# Mutations in an antibody Fv designed against an oxoglutarate dehydrogenase inhibitor

The target is the oxoglutarate dehydrogenase inhibitor of Tetrasphaera australiensis, or possibly one domain of it.

Target sequence: MAPADRPWLEIDGDRYPLIGPTTVLGRDTGASIILDDANISRRHCEIRVTADGPHLVARIKDLGSTNGTWVNGGRADSLLLKTGDRITIGQTALIFHAGRR

Starting Fv: VH: DVQLQESGPSLVKPSQTLSLTCSVTGDSITSGRRSWIRKFPGNRLEYMGYVLKSGVLMYNPSLKSRISITRDTSKNQYYLDLNSVTTEDTATYYCANNRDKYWGQGTLVTVSA VL: DIVLTQSPATLSVTPGNSVSLSCRASQSVLKYLHWYQQKSHESPRLLIKYASESISGIPSRFSGSGSGTDFTLSINSVETEDFGMYFCQQSFLFPFTFGGGTKLEIK

Structure prediction before any mutation:
Amino acid sequence: MAPADRPWLEIDGDRYPLIGPTTVLGRDTGASIILDDANISRRHCEIRVTADGPHLVARIKDLGSTNGTWVNGGRADSLLLKTGDRITIGQTALIFHAGRR
Amino acid sequence: DVQLQESGPSLVKPSQTLSLTCSVTGDSITSGRRSWIRKFPGNRLEYMGYVLKSGVLMYNPSLKSRISITRDTSKNQYYLDLNSVTTEDTATYYCANNRDKYWGQGTLVTVSA
Amino acid sequence: DIVLTQSPATLSVTPGNSVSLSCRASQSVLKYLHWYQQKSHESPRLLIKYASESISGIPSRFSGSGSGTDFTLSINSVETEDFGMYFCQQSFLFPFTFGGGTKLEIK
Repeated sequence: MAPADRPWLEIDGDRYPLIGPTTVLGRDTGASIILDDANISRRHCEIRVTADGPHLVARIKDLGSTNGTWVNGGRADSLLLKTGDRITIGQTALIFHAGRR
Repeated sequence: DVQLQESGPSLVKPSQTLSLTCSVTGDSITSGRRSWIRKFPGNRLEYMGYVLKSGVLMYNPSLKSRISITRDTSKNQYYLDLNSVTTEDTATYYCANNRDKYWGQGTLVTVSA
Repeated sequence: DIVLTQSPATLSVTPGNSVSLSCRASQSVLKYLHWYQQKSHESPRLLIKYASESISGIPSRFSGSGSGTDFTLSINSVETEDFGMYFCQQSFLFPFTFGGGTKLEIK
């Protein structure tokens, strides 16, 4: 799958394509996306991108965070993402965009 | 009238931490993305990392556990710390903002015993 | 990492003539490709953003084109102040990367 066709996150108007199968968000420096926010757990949540036939799908999963992973204002444990979904962890908001296909 | 100025030591010994300051005038450091970029001898440029206005950090995987970018809004400064340097970290270091439109003049840091 | 290959490495030109500089990406970067000029002992100067968008204060003789993997910086009627290094840079996928540069020199 070409990187231009992959799902991506919008963060402060910048885009972050989800190229790897797993993207970890958290406060730890080993995370894929590092957020310097005391309300975010070291390994807070992850987004897994998998194939579903000819297109990619993305699932967000909370990794046992203290303050939760929130999607469109609702607490999520594991959720399939769709374009426009607003993800909130700690004080940081991100917007999910599905790729082409 | 945005201006950026790098400051810090010009010589650092191997295994030490390289620490640089970017001082910004004419713009707030929390108004957008703030970056560190370096140029090695031989004209090779490397994007080291950045911090977004929200505080989200992006570090080049090649620098992984060695890099830290921080900000001090009261001084309108942001910082680069690069741990455990080797002679291969010898480069001219630049800070940049406004999606890399405005660059400081650069500061050469030599890593030598 | 996305590799940007710039060609030629060196381009000799007589002032007044026009030139084109090439940047080729190892995979598509859509239009997230930017051009910088760097003269001796100066900082990089942004010339073109997003493949073809002009920058305030940059002479109109600089223009960019392309999308995907193949990009061109054109300099119409080269002037003596234009000699120096030219770099392309992609901002599609972090880590952002730069090409190896093209040196524009007087013939």

The site includes a short helix at target P3 and A4, a stretch of strand and loop from I11 to P17, and a second stretch from S32 to D36. In the starting design, the heavy chain meets target I11, D12, D14, Y16, I34 and L35, while the light chain covers the helix and reaches R15, P17 and I19. Numbering is sequential along each chain, not by an antibody scheme.

All structures and effects on binding are a model's predictions, not measurements. Each trial is compared with the reference, the best design up to that point. Mutations are made in groups, so explanations for any one of them are inferences.

## CDR-H2 and its neighbors around target D12 and D14

Trial 1 combines heavy-chain S54G with light-chain Y32F and L93I. According to the structural model, these greatly decrease binding. In the reference, heavy-chain S54 hydrogen-bonds to target D12, light-chain Y32 lies against target R15, and light-chain L93 touches target P17 and I19. The variant loses two hydroxyls and shifts a branch point, but it cannot be placed reliably, so its contacts are unknown.

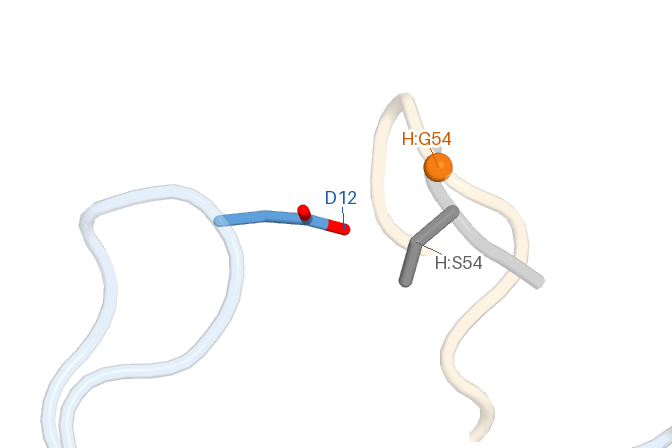
Heavy-chain S54G near target D12, overlaid on the reference pose, with the old side chain gray, the new one orange and target residues blue. Only one of the repeated predictions is pictured each time, with dashes for its possible hydrogen bonds; only those that persist from model to model count as bonds in the text.

Trial 2 makes heavy-chain K53R and light-chain L93P, and the complex is predicted to form less readily. The arginine turns a simple contact with target D12 into a salt bridge. The proline keeps target P17 and trades I19 for P3, while neighboring light-chain F92 loses its backbone hydrogen bond to target R15. That loss may outweigh the new charge pair.

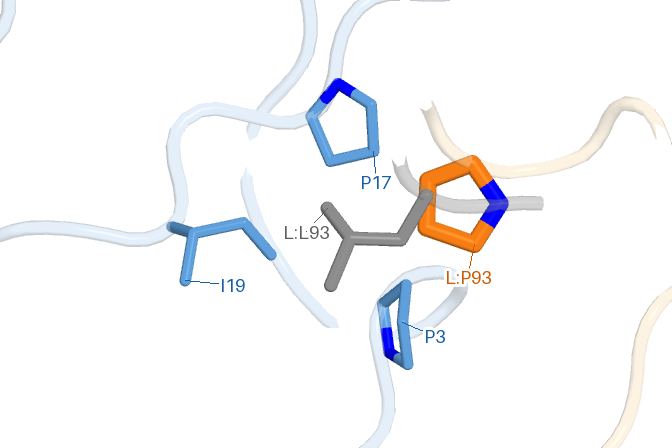
Light-chain L93P with target P3, P17 and I19.

Trial 3 introduces heavy-chain L52W and S54F, which in silico should lower affinity sharply. The original leucine rests against target I11 and D12, beside the hydrogen-bonding serine. No dependable pose emerges, but two large aromatic rings may crowd this part of CDR-H2, and phenylalanine offers an aspartate no polar partner.

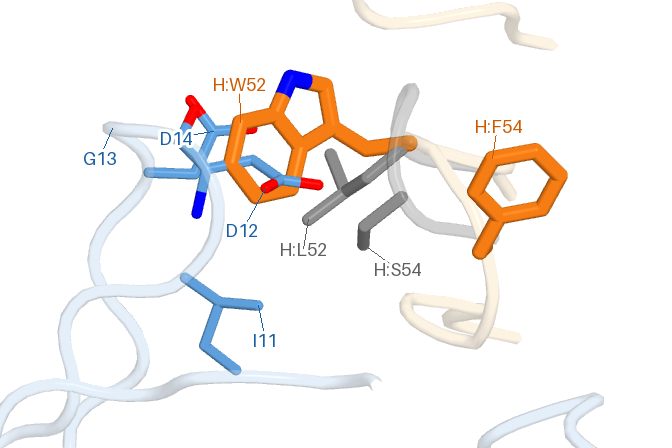
Heavy-chain L52W and S54F, overlaid on the reference pose, with target I11 through D14.

In trial 4, with heavy-chain V56L and light-chain F92W in place, predicted binding is much weaker. The valine sits against target I11 and L35, and the phenylalanine against target P3, A4 and R15. Both replacements stay hydrophobic but are larger, so poor fit is plausible, although the variant's placement is too uncertain to show it.

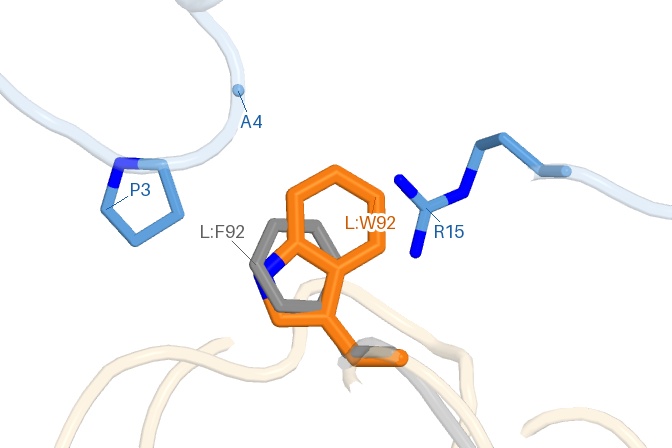
Light-chain F92W with target P3, A4 and R15.

Trial 5 pairs heavy-chain G55N with R99Q, and the model indicates decreased binding. The glycine only grazes target I34 and D36, whereas the arginine, in CDR-H3, forms a salt bridge with target D14. Neutral glutamine cannot supply that charge. This is a likely cost, though there is no trustworthy pose to confirm it.

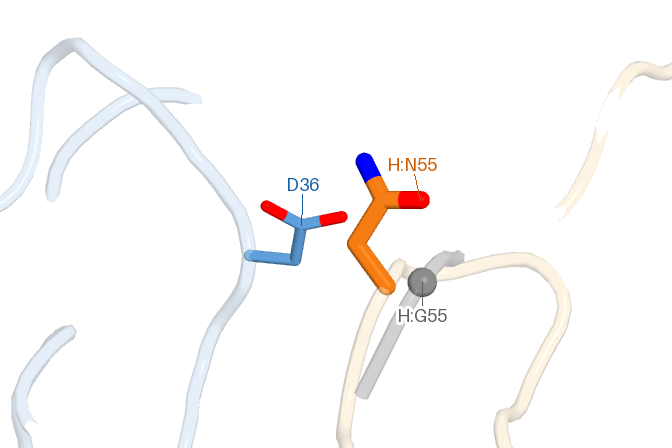
Heavy-chain G55N with target D36.

If the binder undergoes heavy-chain S54N and Y59L, as in trial 6, the complex is expected to form far less readily. Asparagine can hydrogen-bond, but it is bulkier than the serine facing target D12. Leucine removes the ring that lies on target I34. The model does not settle on a pose, leaving the cause open.

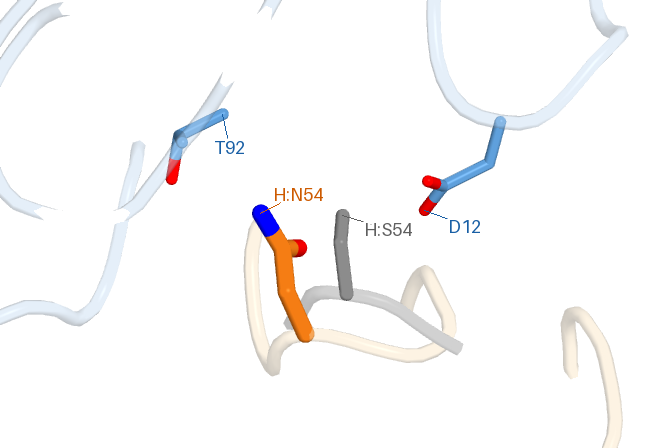
Heavy-chain S54N, overlaid on the reference pose, with target D12 and T92.

## CDR-H2 at target I33 to D36, and the light-chain loops

Trial 7 brings together heavy-chain L52A and G55L and light-chain F92L. In silico, they should raise affinity, and the variant becomes the reference. The alanine gives up target I11 and D12, only brushing D14 and Y16. Heavy-chain L55 now lies against target D36 and forms a backbone-to-backbone hydrogen bond with it. Heavy-chain V56 extends its contacts to target Y16 and I33, and heavy-chain Y50 hydrogen-bonds to target Y16.

Light-chain L92 keeps the helix and target R15, though without the backbone hydrogen bond. Heavy-chain S54 loses its hydrogen bond to target D12, and light-chain L93 leaves target P17. The smaller side chains may let CDR-H2 settle closer to the target's second stretch, offsetting these losses.

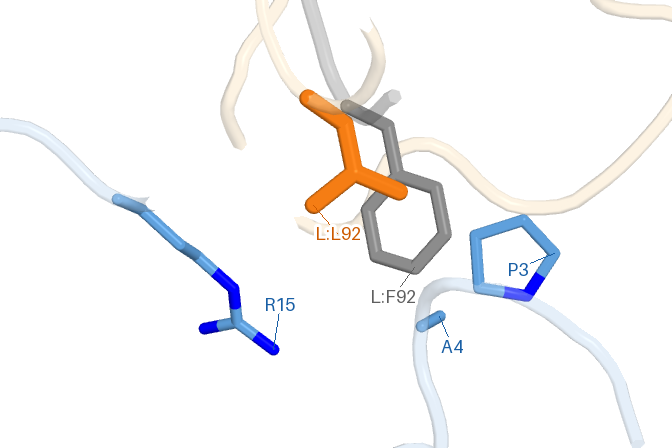
Light-chain F92L with target P3, A4 and R15.

With light-chain L30Y and Y32L in trial 8, modelled binding is much weaker than for the reference. In these CDR-L1 positions, the original leucine touches target A4 and the original tyrosine meets target R15. An aromatic face suits arginine's flat, charged end, and leucine lacks one. The added bulk near the helix could also matter, as the variant's pose is unresolved.

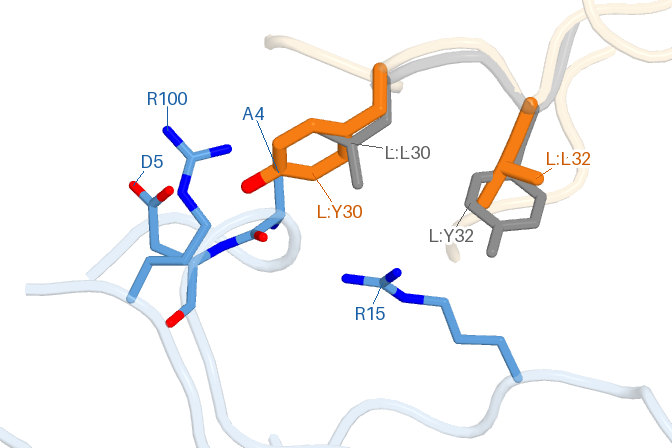
Light-chain L30Y and Y32L, overlaid on the reference pose, with target A4, D5, R15 and R100.

Trial 9 makes heavy-chain L55G and light-chain Y32F, which according to the model greatly decrease binding. Glycine keeps the backbone hydrogen bond to target D36 but loses the packing there. The phenylalanine only skims target R15, which light-chain L92 also releases. Heavy-chain R99 loses a hydrogen bond to the backbone of target D12, while heavy-chain Y59 regains contact with target I34. The backbone bond to target D36 appears insufficient without the side-chain contacts.

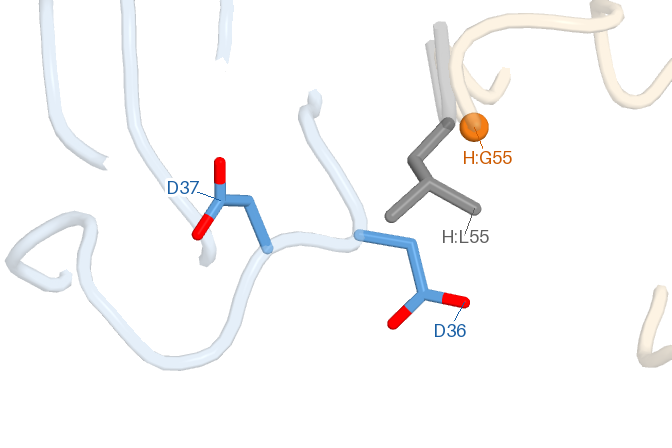
Heavy-chain L55G with target D36 and D37.

Trial 10 introduces heavy-chain V56M and light-chain L93W, and the complex is predicted to form far less readily. The valine is by now nestled among target I11, Y16, I33 and L35, and the leucine touches target P3 and I19. Either larger side chain could overfill its space, but no reliable structure distinguishes them.

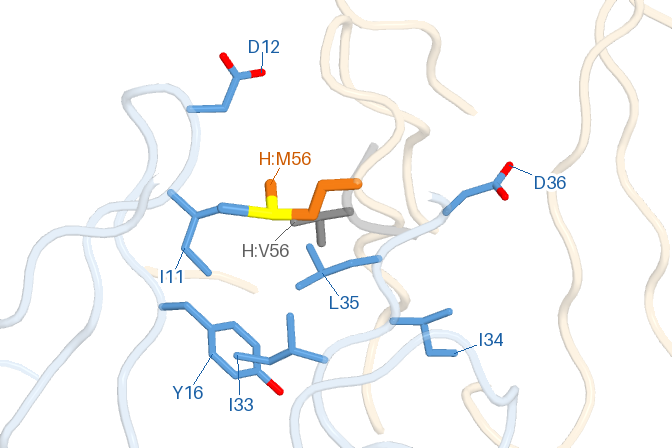
Heavy-chain V56M with target residues including I11, Y16, I33 and L35.

In trial 11, heavy-chain S54R and light-chain Y32P should sharply lower affinity in silico. The serine now makes only glancing contact with target I11, D12, L35 and T92. Arginine might complement the nearby acid but needs far more room. Proline removes the ring at target R15 and constrains the CDR-L1 backbone. The binder's position becomes uncertain, so neither explanation can be checked.

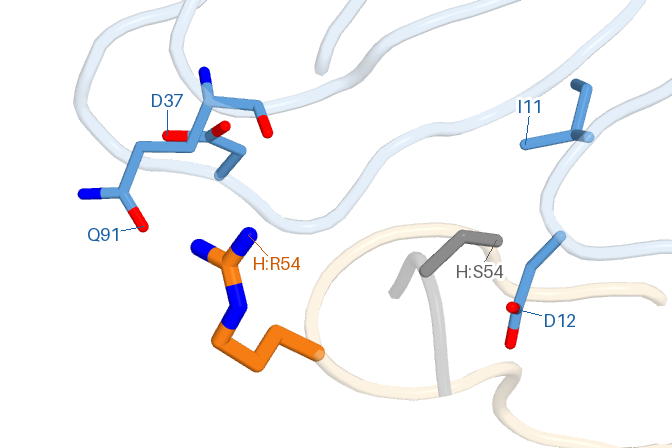
Heavy-chain S54R, overlaid on the reference pose, with target I11, D12, D37 and Q91.

With heavy-chain Y50T and light-chain L92M in trial 12, predicted binding is weaker. The short threonine loses the hydrogen bond to target Y16, the methionine leaves target P3, A4 and R15 for I19, and the pose shifts. Heavy-chain L55 loses its backbone bond to target D36, and heavy-chain V56 loses target Y16 and I33. Heavy-chain S54 recovers its bond to target D12, and light-chain L30 and K31 meet target P3 and A4, but these gains apparently do not compensate.

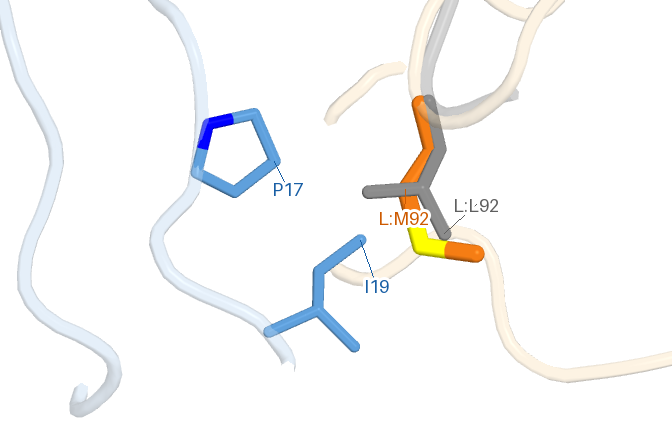
Light-chain L92M with target P17 and I19, the earlier binder overlaid on the new pose.

## The acidic patch and the flanking hydrophobic contacts

Trial 13 combines heavy-chain K53R and Y59F. According to the structural model, binding increases, and this variant becomes the reference. Arginine again forms a salt bridge with target D12, which its broad charged group suits. Phenylalanine rests against target I34, where tyrosine had no consistent contact in the outgoing reference. Heavy-chain R99 loses its bond to the backbone of target D12. The contrast with trial 2 suggests that the value of K53R depends on the accompanying residues.

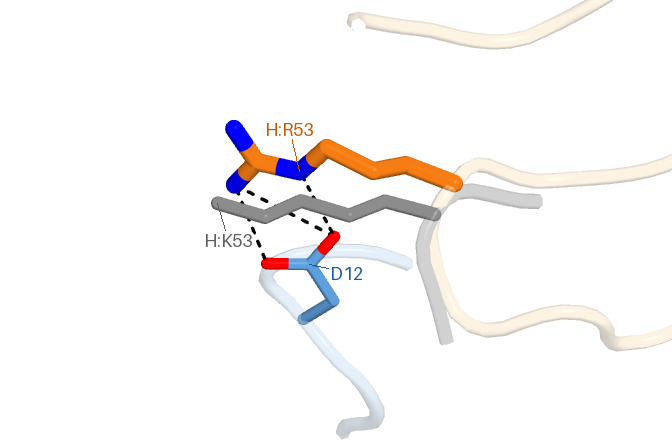
Heavy-chain K53R with target D12.

If the binder undergoes heavy-chain L55N and V56Y and light-chain Q27I, as in trial 14, the complex is expected to form far less readily. The mutations put a polar group where leucine meets target D36, a large ring in the valine's hydrophobic niche, and a branched side chain where glutamine touches target P3. Crowding of the niche is plausible, but the model gives no credible pose.

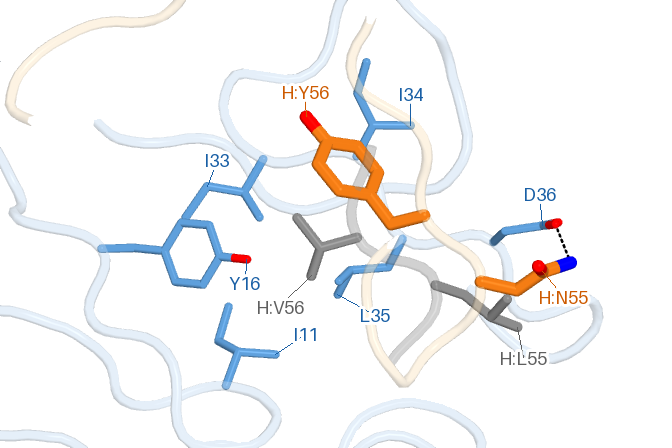
Heavy-chain V56Y and L55N with target I11, Y16 and I33 through D36.

Trial 15 makes heavy-chain R99K and light-chain L93P, which in silico should raise affinity, and both are carried forward. Lysine preserves the salt bridge with target D14. Proline keeps target P3 and releases I19, while light-chain L92 gains target P17. Heavy-chain Y50 and M58 lose their contacts with target Y16, so the contacts alone do not clearly explain the improvement. Proline may cost less than in trial 2 because the neighboring backbone bond to target R15 is already gone.

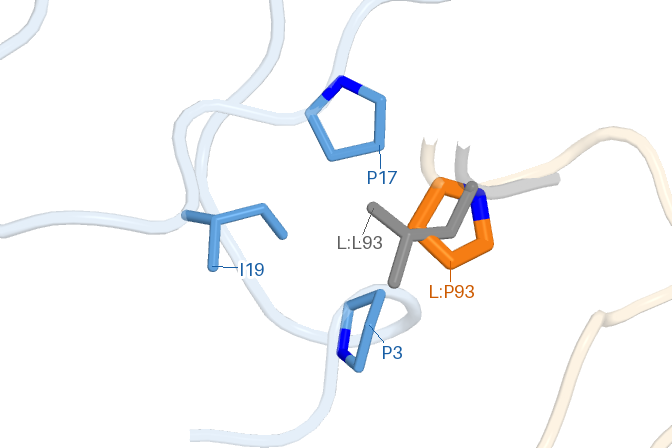
Light-chain L93P with target P3, P17 and I19.

With heavy-chain V56I and K99H and light-chain L30V in trial 16, modelled binding is much weaker. Isoleucine adds a carbon within the hydrophobic niche, mostly neutral histidine is a poor substitute for the charge at target D14, and valine shortens the reach toward target A4. The pose is too doubtful to apportion the loss.

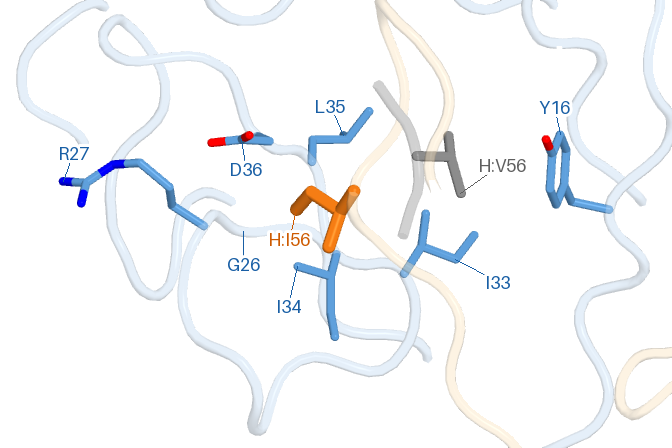
Heavy-chain V56I, overlaid on the reference pose, with target residues including Y16 and I33 through D36.

Trial 17 combines heavy-chain R53K, L55G and K99G, and the model indicates greatly decreased binding. The lysine makes only slight contact with target D12, despite its charge. Glycine at heavy-chain position 55 again keeps just the backbone bond to target D36, and glycine at heavy-chain position 99 loses the salt bridge with target D14. Losing these charge pairs along with the packing probably accounts for the result.

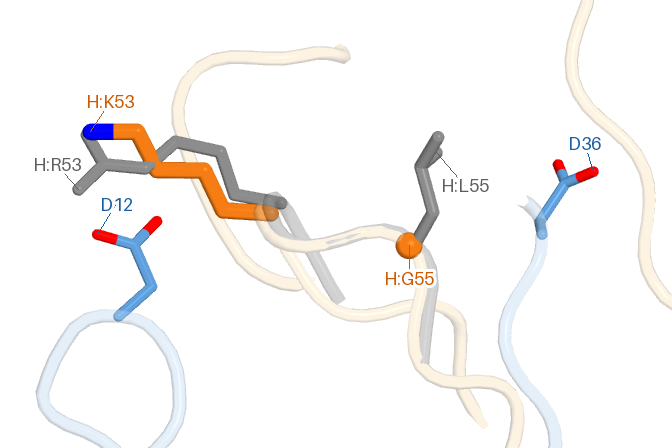
Heavy-chain L55G and R53K with target D12 and D36.

## What the predictions favor at this site

The best design is that of trial 15, with a confidently modelled interface and predicted binding much stronger than at the start. It carries heavy-chain L52A, K53R, G55L, Y59F and R99K, and light-chain F92L and L93P.

Final Fv: VH: DVQLQESGPSLVKPSQTLSLTCSVTGDSITSGRRSWIRKFPGNRLEYMGYVARSLVLMFNPSLKSRISITRDTSKNQYYLDLNSVTTEDTATYYCANNKDKYWGQGTLVTVSA VL: DIVLTQSPATLSVTPGNSVSLSCRASQSVLKYLHWYQQKSHESPRLLIKYASESISGIPSRFSGSGSGTDFTLSINSVETEDFGMYFCQQSLPFPFTFGGGTKLEIK

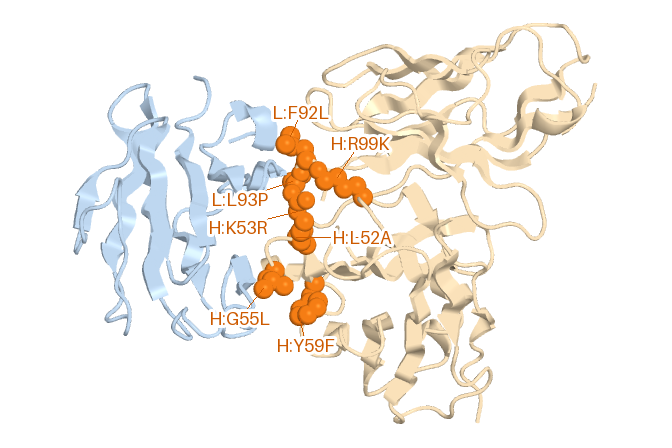
The final complex, with the target pale blue, the binder pale orange and side chains that differ from the start as orange spheres.

The predictions favor positive charges facing the target's acids: heavy-chain R53 at D12, and heavy-chain R33 and K99 at D14. They also favor backbone pairing of heavy-chain L55 and L57 with target D36 and I34, supported by both leucine side chains and by heavy-chain F59 against target I34. Between the leucines, compact heavy-chain V56 fits among target I11, Y16, I33 and L35, and nearby heavy-chain A52 and S54 remain small.

On the light chain, the favored arrangement has Y32 against target R15, L30 against target A4, L92 spanning target P3, A4, R15 and P17, and P93 against target P3.

The predictions argue against enlarging heavy-chain V56, replacing heavy-chain S54 or light-chain Y32, returning heavy-chain L55 to glycine, or removing the charge at heavy-chain position 99. Every variant with one of these mutations fares worse in the model, although none isolates it.